Side-chain replacements in a minibinder against a Sphingomonas nucleotidyltransferase family protein

Target, a nucleotidyltransferase family protein from Sphingomonas (possibly one domain of it): MAMDLDIATALIAVAEAMRPARDPWWIIGSAAAVLLGGATSVADIDVLTSRRDAEALVLRLGLTVAAPDRHPQFRSRLFARWQRADRDVEIMGELMLADGPAWQSMTPRTRQARPVATSTVYVPGRAEMIAILTRFGRDKDRERAHILECTGAPG

Starting design, a helical minibinder of 64 residues: SLEEFRRFIEEQVREMRRYLAELGEEEERENYLAALGRFSKMVRELQEAGKEEKAQIVIEVFLA

This is the structural model for those sequences.
Amino acid sequence: MAMDLDIATALIAVAEAMRPARDPWWIIGSAAAVLLGGATSVADIDVLTSRRDAEALVLRLGLTVAAPDRHPQFRSRLFARWQRADRDVEIMGELMLADGPAWQSMTPRTRQARPVATSTVYVPGRAEMIAILTRFGRDKDRERAHILECTGAPG
Amino acid sequence: SLEEFRRFIEEQVREMRRYLAELGEEEERENYLAALGRFSKMVRELQEAGKEEKAQIVIEVFLA
């Protein structure tokens, strides 16, 4: 599947920036849906990392730490935005999901490599990405989950 | 000198950590994120000024 040049360029930059990572990391959200074969638009590149890797990335790139949107279902311990001409990148250091009155860290249990030119990025497995989008629960997340359900066989 | 700069940054980080240790969990996290933002801004400004060695010192000391 052909990918828009600006999305590919941003993903390559993410892969390069994440080379020093000490923990697994993932592309999630709409870019992950596209990497998994979904036909959907990509606004920002969403990157899920551990908190320590996000801290190191913020410092290495001199990023502004942003207050995350207050969402009833999810938040990050550290959120930063990496503004880029091709696509903005959102960095979520330790994503958390609502669990009743409490918050629970969410780390994907699956990880699939996806080549982008000579670089590699990672996404959760298709079934897990669908489940994550369903847990996010926004209209656009449900739409993306549906697209992934309809576009391919498991695997 | 770079050694003087490193000691200055070390003192700043040490002071920040002492202050944070006196706070409750929620307030500590808010202040930590603000401090991270200030140090990352310092790194960016040093890099824009071509002072990469100082920028690296800030990164190393903060993450230590």

The site comprised a target helix bearing Arg51, Glu55, Ala56, Val58, Leu59, Arg60 and Leu61, the following loop from Gly62 to Val65, and the strand residues Arg77 and Leu78. The starting binder met it with its second and third helices. All structures and outcomes described here were computed, and none was measured in an experiment. Each mutant was made from the best design so far and compared with it, and every replacement was in the binder.

Replacing tyrosine 32 with alanine and leucine 36 with aspartate, both in the second helix, made the modelled interface deteriorate sharply. Tyr32 had hydrogen-bonded to target Glu55, and Leu36 had rested against target Val58, Leu59, Val65 and Leu78. The mutant could not be placed reliably on the target. Removing the ring and putting a charge in a nonpolar patch may both have contributed.

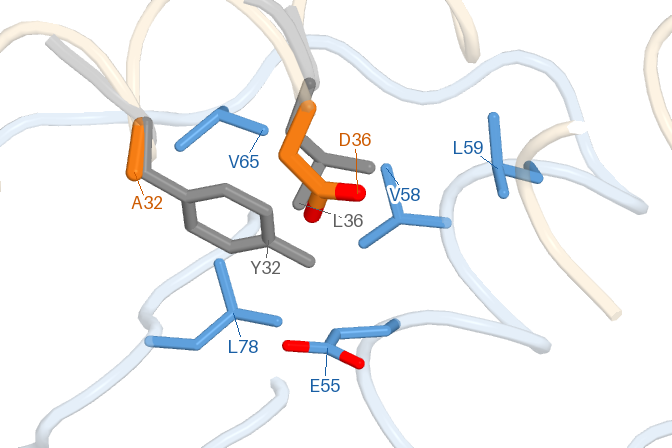
Leucine 36 to aspartate and tyrosine 32 to alanine, overlaid on the earlier pose, with old side chains in gray, new ones in orange, and target Glu55, Val58, Leu59, Val65 and Leu78 in blue. Dashes in these pictures mark polar contacts in a single prediction; the text counts only contacts that most of the models share.

Leucine 36 to alanine, paired with phenylalanine 39 to tyrosine, caused a large deterioration and left no dependable binding geometry. Alanine was probably too short to cover the patch under Leu36. Phe39 had only grazed target Leu59, but a cost from the added hydroxyl could not be excluded.

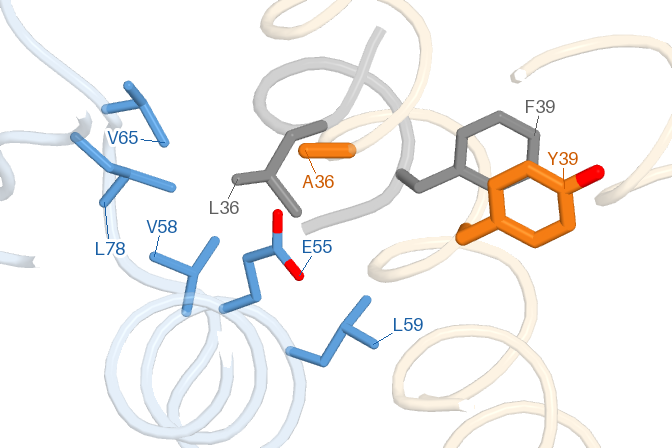
Leucine 36 to alanine and phenylalanine 39 to tyrosine, with target Glu55, Val58, Leu59, Val65 and Leu78.

Glutamine 47 to methionine, further along the second helix, left the modelled interface about the same and was not kept. Gln47 had hydrogen-bonded to the backbone of target Arg60, whereas Met47 made no lasting contact. Binder Arg29 also no longer lay near target Arg77. Either the bond was worth little or reduced repulsion offset its loss.

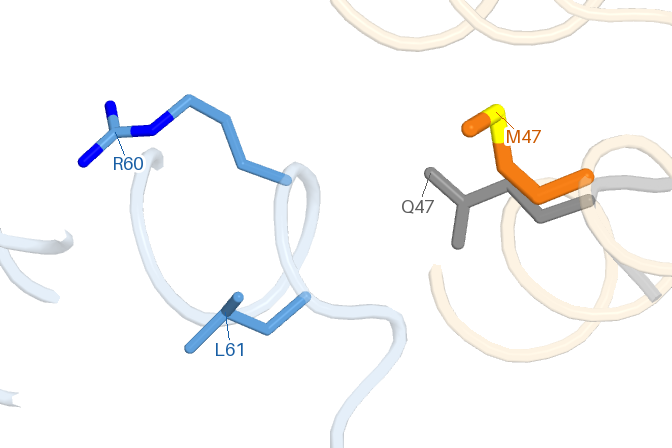
Glutamine 47 to methionine, with target Arg60 and Leu61.

When leucine 33 and arginine 44 were both changed to glutamate, the modelled interface deteriorated severely, and the binder's position became uncertain. Leu33 had touched target Val65, while Arg44 had lain against target Gly62 and hydrogen-bonded to its backbone. Glutamate is a poor nonpolar partner and cannot donate such a bond, so either replacement could have been responsible.

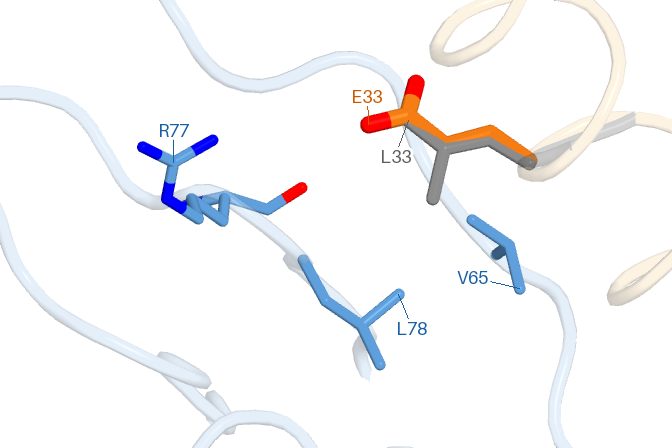
Leucine 33 to glutamate, overlaid on the earlier pose, with target Val65, Arg77 and Leu78.

Glutamine 47 to arginine improved the modelled interface and was carried forward. Arg47 kept the hydrogen bond to the backbone of target Arg60, and binder Leu36 gained contact with target Glu55. A positive side chain may suit the exposed carbonyls at the end of the target helix, although the contacts changed too little to establish a cause.

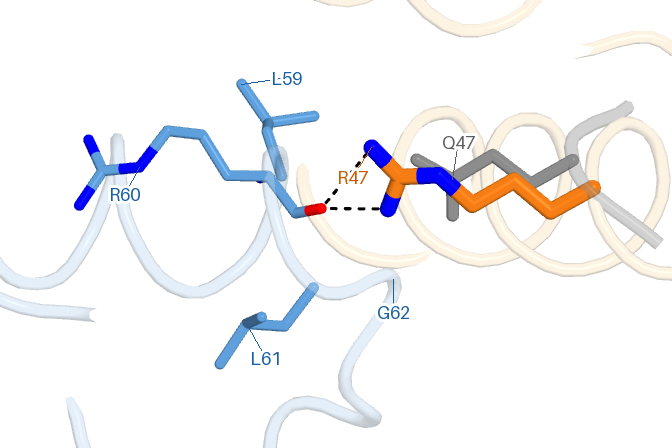
Glutamine 47 to arginine, with target Leu59, Arg60, Leu61 and Gly62.

Phenylalanine 8 to lysine, in the first helix, made no appreciable difference and was not retained. Neither side chain had a persistent contact with the target.

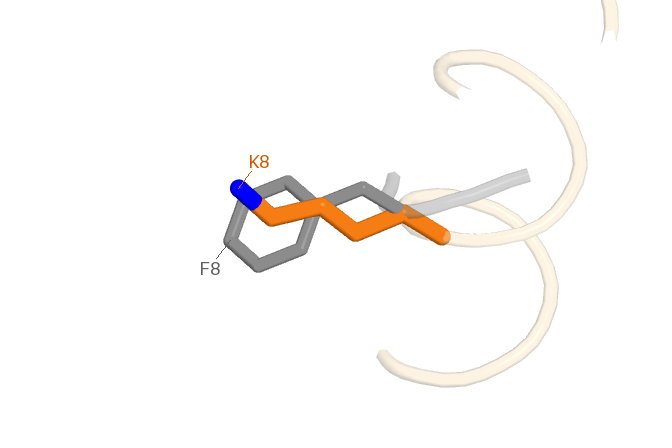
Phenylalanine 8 to lysine, with no target residue near enough to be drawn.

With arginine 29 changed to phenylalanine and arginine 44 to methionine, the modelled interface deteriorated. Arg29 had been close to the like charge of target Arg77, and Phe29 instead leaned against target Arg51 and Arg77. Met44 still touched target Gly62 but could not hydrogen-bond to its backbone. That loss may have outweighed any relief of repulsion, though the two effects were not separated.

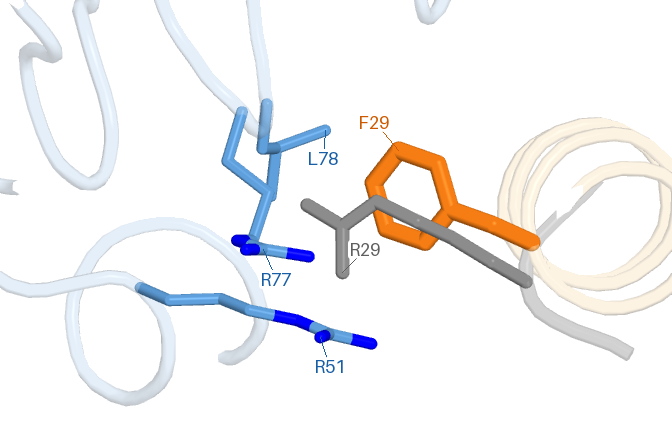
Arginine 29 to phenylalanine, with target Arg51, Arg77 and Leu78.

Valine 43 to leucine, in the second helix, produced a large deterioration. Val43 had only brushed target Leu59 and Gly62, whereas Leu43 pressed against that leucine. Binder Arg47 added contacts with target Leu59 and Arg60, while binder Leu36 lost target Glu55. These contacts did not explain so large an effect. The longer side chain may have altered how the helix sat.

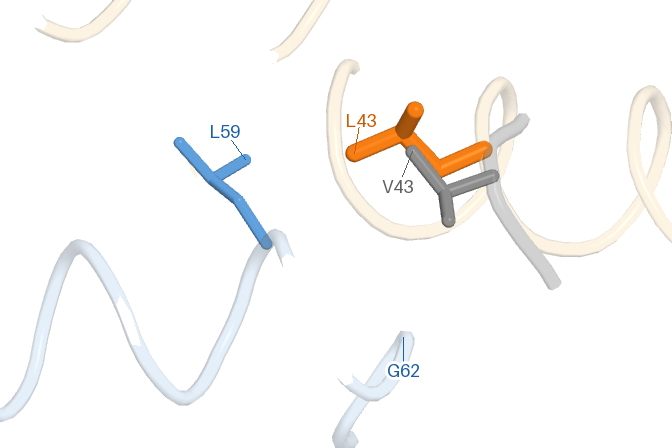
Valine 43 to leucine, with target Leu59 and Gly62.

A mutant combining tyrosine 32 to histidine, leucine 33 to glutamate and arginine 44 to lysine left the modelled interface essentially unchanged and was set aside. His32 kept a hydrogen bond to target Glu55, and Glu33, like the leucine in the best design so far, was only marginally in contact. Lys44 lay against target Gly62 without the backbone bond, and binder Ser40 gained contact with target Leu59. Glu33 was thus tolerated here, which suggested that Glu44 had been the greater liability in the double glutamate mutant.

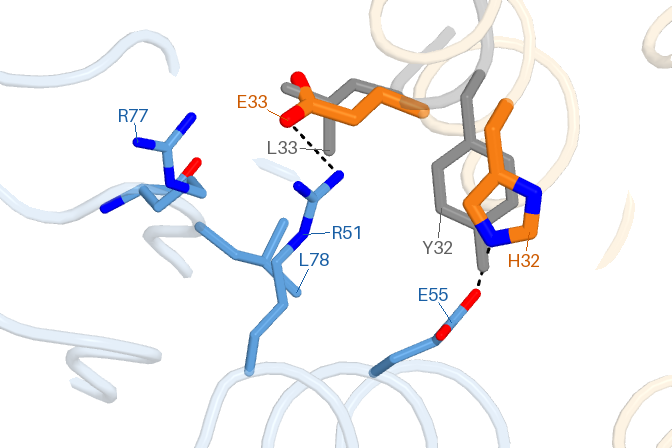
Leucine 33 to glutamate and tyrosine 32 to histidine, with target Arg51, Glu55, Arg77 and Leu78.

Serine 40 to glutamine, together with arginine 47 to lysine, made the modelled interface deteriorate markedly. Ser40 had hydrogen-bonded to the backbone of target Val58 and Leu63. Gln40 bonded to that of target Gly62 instead, and binder Arg44 lost its hold on that glycine. Lys47 preserved the bond to target Arg60. Contacts also shifted further away, with binder Arg29 approaching target Arg75, as might happen if the larger residue at position 40 had displaced the helix.

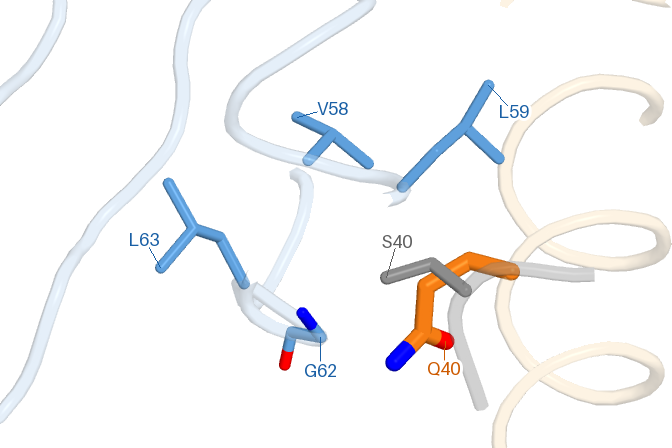
Serine 40 to glutamine, with target Val58, Leu59, Gly62 and Leu63.

Valine 43 to alanine, arginine 44 to glutamate and phenylalanine 62 to aspartate together brought a severe deterioration, and no reliable complex emerged. Phe62, in the binder's third helix, had covered target Leu59. The mutant probably suffered both from reduced nonpolar cover of that leucine and from a negative charge facing the backbone carbonyl of target Gly62.

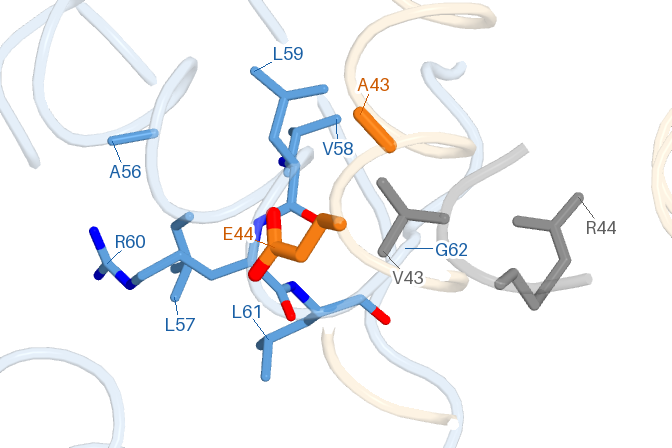
Arginine 44 to glutamate and valine 43 to alanine, overlaid on the earlier pose, with target residues Ala56 through Gly62.

After phenylalanine 39 was changed to leucine on its own, the modelled interface deteriorated. Both side chains only skimmed target Leu59, but binder Arg44 no longer rested against target Gly62. The ring may therefore have acted indirectly, by supporting the arrangement of the binder's helices.

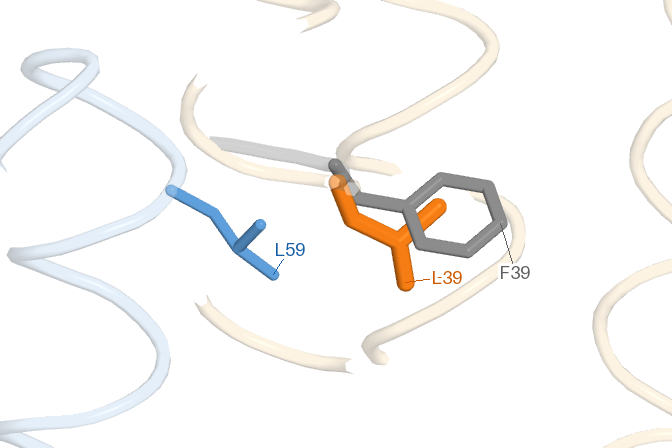
Phenylalanine 39 to leucine, with target Leu59.

The combination of phenylalanine 39 to glycine, serine 40 to arginine and valine 43 to serine led to a large deterioration, with no well-defined placement of the binder. Ser40 had fitted closely against the target backbone around Gly62, where arginine probably lacked room. Glycine and serine also removed nonpolar bulk near target Leu59 and may have destabilized the second helix.

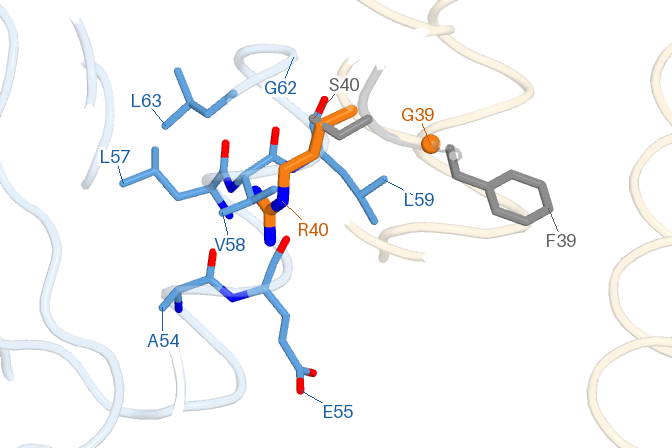
Serine 40 to arginine and phenylalanine 39 to glycine, overlaid on the earlier pose, with target residues including Val58, Leu59, Gly62 and Leu63.

When tyrosine 32 was changed to phenylalanine and serine 40 to alanine, the modelled interface improved, and both replacements were kept. Each removed a hydroxyl and its hydrogen bonding. Phe32 still lay against target Glu55, and Ala40 nestled against target Val58, Leu59 and Gly62. The lost bonds may scarcely have repaid the cost of taking polar groups out of water, and alanine also favors a helix. Neither replacement was tested alone.

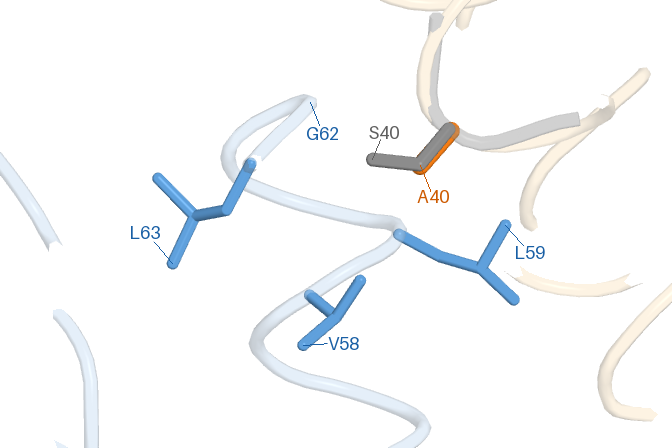
Serine 40 to alanine, with target Val58, Leu59, Gly62 and Leu63.

Arginine 29 to aspartate with alanine 34 to lysine improved the modelled interface, and this mutant became the best design so far. Arg29 had by then had no stable partner, whereas Asp29 formed a salt bridge with target Arg51. Position 34 made no lasting contact before or after. Charge complementarity was the likelier explanation, although Lys34 could have helped within the binder.

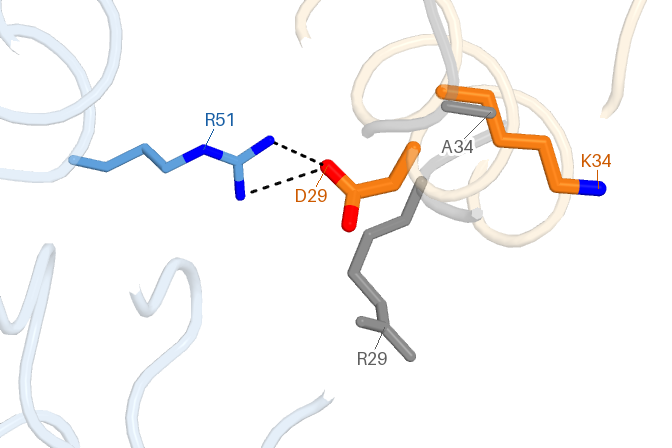
Arginine 29 to aspartate and alanine 34 to lysine, with target Arg51.

Changing leucine 36 to tyrosine and phenylalanine 39 to valine made the modelled interface deteriorate greatly, and the complex could no longer be predicted with confidence. Leu36 had fitted among target Glu55, Val58, Leu59, Val65 and Leu78, a space that was probably too tight for tyrosine. Val39 also lacked whatever support the ring had provided.

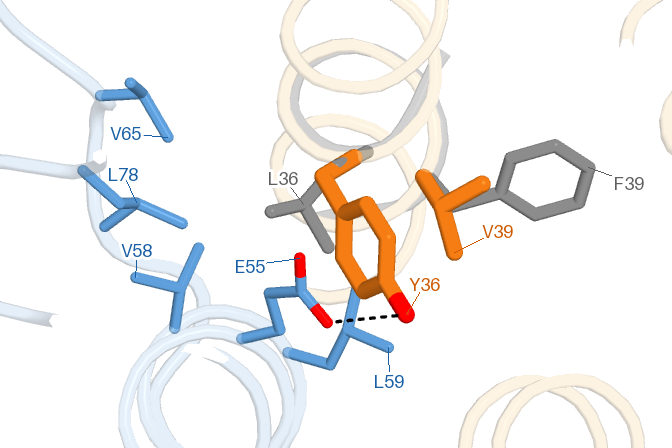
Leucine 36 to tyrosine and phenylalanine 39 to valine, with target Glu55, Val58, Leu59, Val65 and Leu78.

Alanine 40 to leucine and valine 43 to threonine jointly caused a steep deterioration and left the binder without a settled position. Ala40 had sat directly against target Val58, Leu59 and Gly62, so even a nonpolar side chain may have been too large there. Thr43 added a hydroxyl beside target Leu59, which could also have been costly.

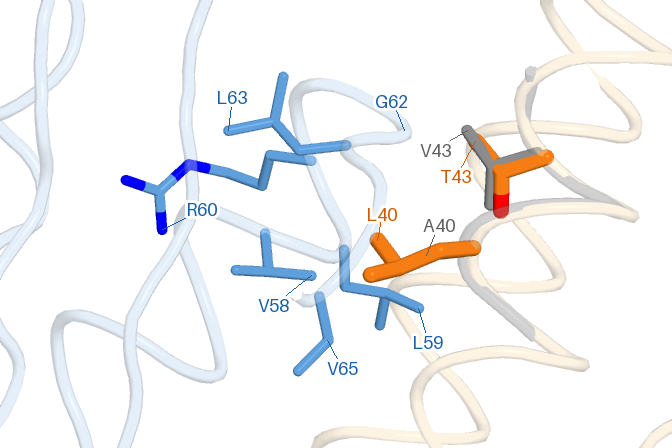
Alanine 40 to leucine and valine 43 to threonine, overlaid on the earlier pose, with target residues including Val58, Leu59, Arg60 and Gly62.

With tyrosine 19 changed to glutamate, isoleucine 59 to valine and phenylalanine 62 to tyrosine, the modelled interface improved, and all three were retained. In the binder's third helix, Tyr62 kept the contact with target Leu59 and also reached target Glu55, to which it hydrogen-bonded. Val59 touched target Leu59 and Arg60 as isoleucine had, and position 19, in the first helix, stayed out of the interface. Elsewhere, binder Asp29 gained a salt bridge to target Arg77, Val43 met target Gly62, and Arg44 hydrogen-bonded to target Thr64. The new hydroxyl was a plausible contributor, but its effect was not isolated.

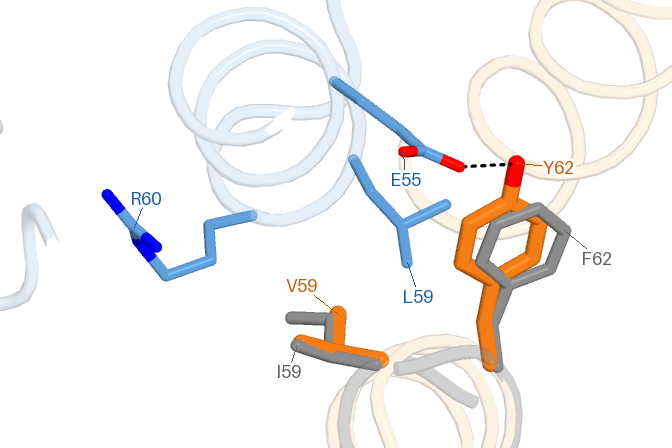
Isoleucine 59 to valine and phenylalanine 62 to tyrosine, with target Glu55, Leu59 and Arg60.

This mutant was the best design overall. It differed from the start by Glu19, Asp29, Phe32, Lys34, Ala40, Arg47, Val59 and Tyr62, and its modelled interface was greatly improved and confidently predicted.

Final design: SLEEFRRFIEEQVREMRRELAELGEEEEDENFLKALGRFAKMVRELREAGKEEKAQIVVEVYLA

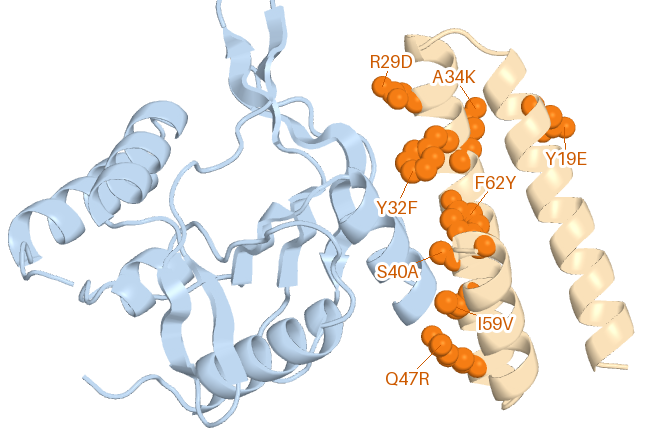
The final complex, with the target in pale blue, the binder in pale orange, and side chains that differ from the start as orange spheres.

Taken together, the predictions favored a closely fitted nonpolar center. Binder Leu36 filled the patch formed by target Val58, Leu59, Val65 and Leu78, with Leu33 at its more tolerant edge. A small Ala40 and a compact Val43 lay where the target helix turned into the loop, and binder Val59, Tyr62 and Leu63 completed the cover of target Leu59. Phenylalanine was preferred at position 39 despite its slight contact. Around this center, the favored design had arginines at positions 44 and 47 donating hydrogen bonds to the target backbone, an acidic residue at 29 facing target Arg51 and Arg77, and aromatic rings at 32 and 62 against target Glu55, the latter with a hydroxyl. Of the retained replacements, only Arg47 was shown to help by itself.

The predictions disfavored leucine at positions 39 and 43. On the evidence of combined replacements, they also argued against a charged, much smaller or aromatic residue at 36, a bulky one at 40, a polar one at 43, and a negative charge at 44 or 62.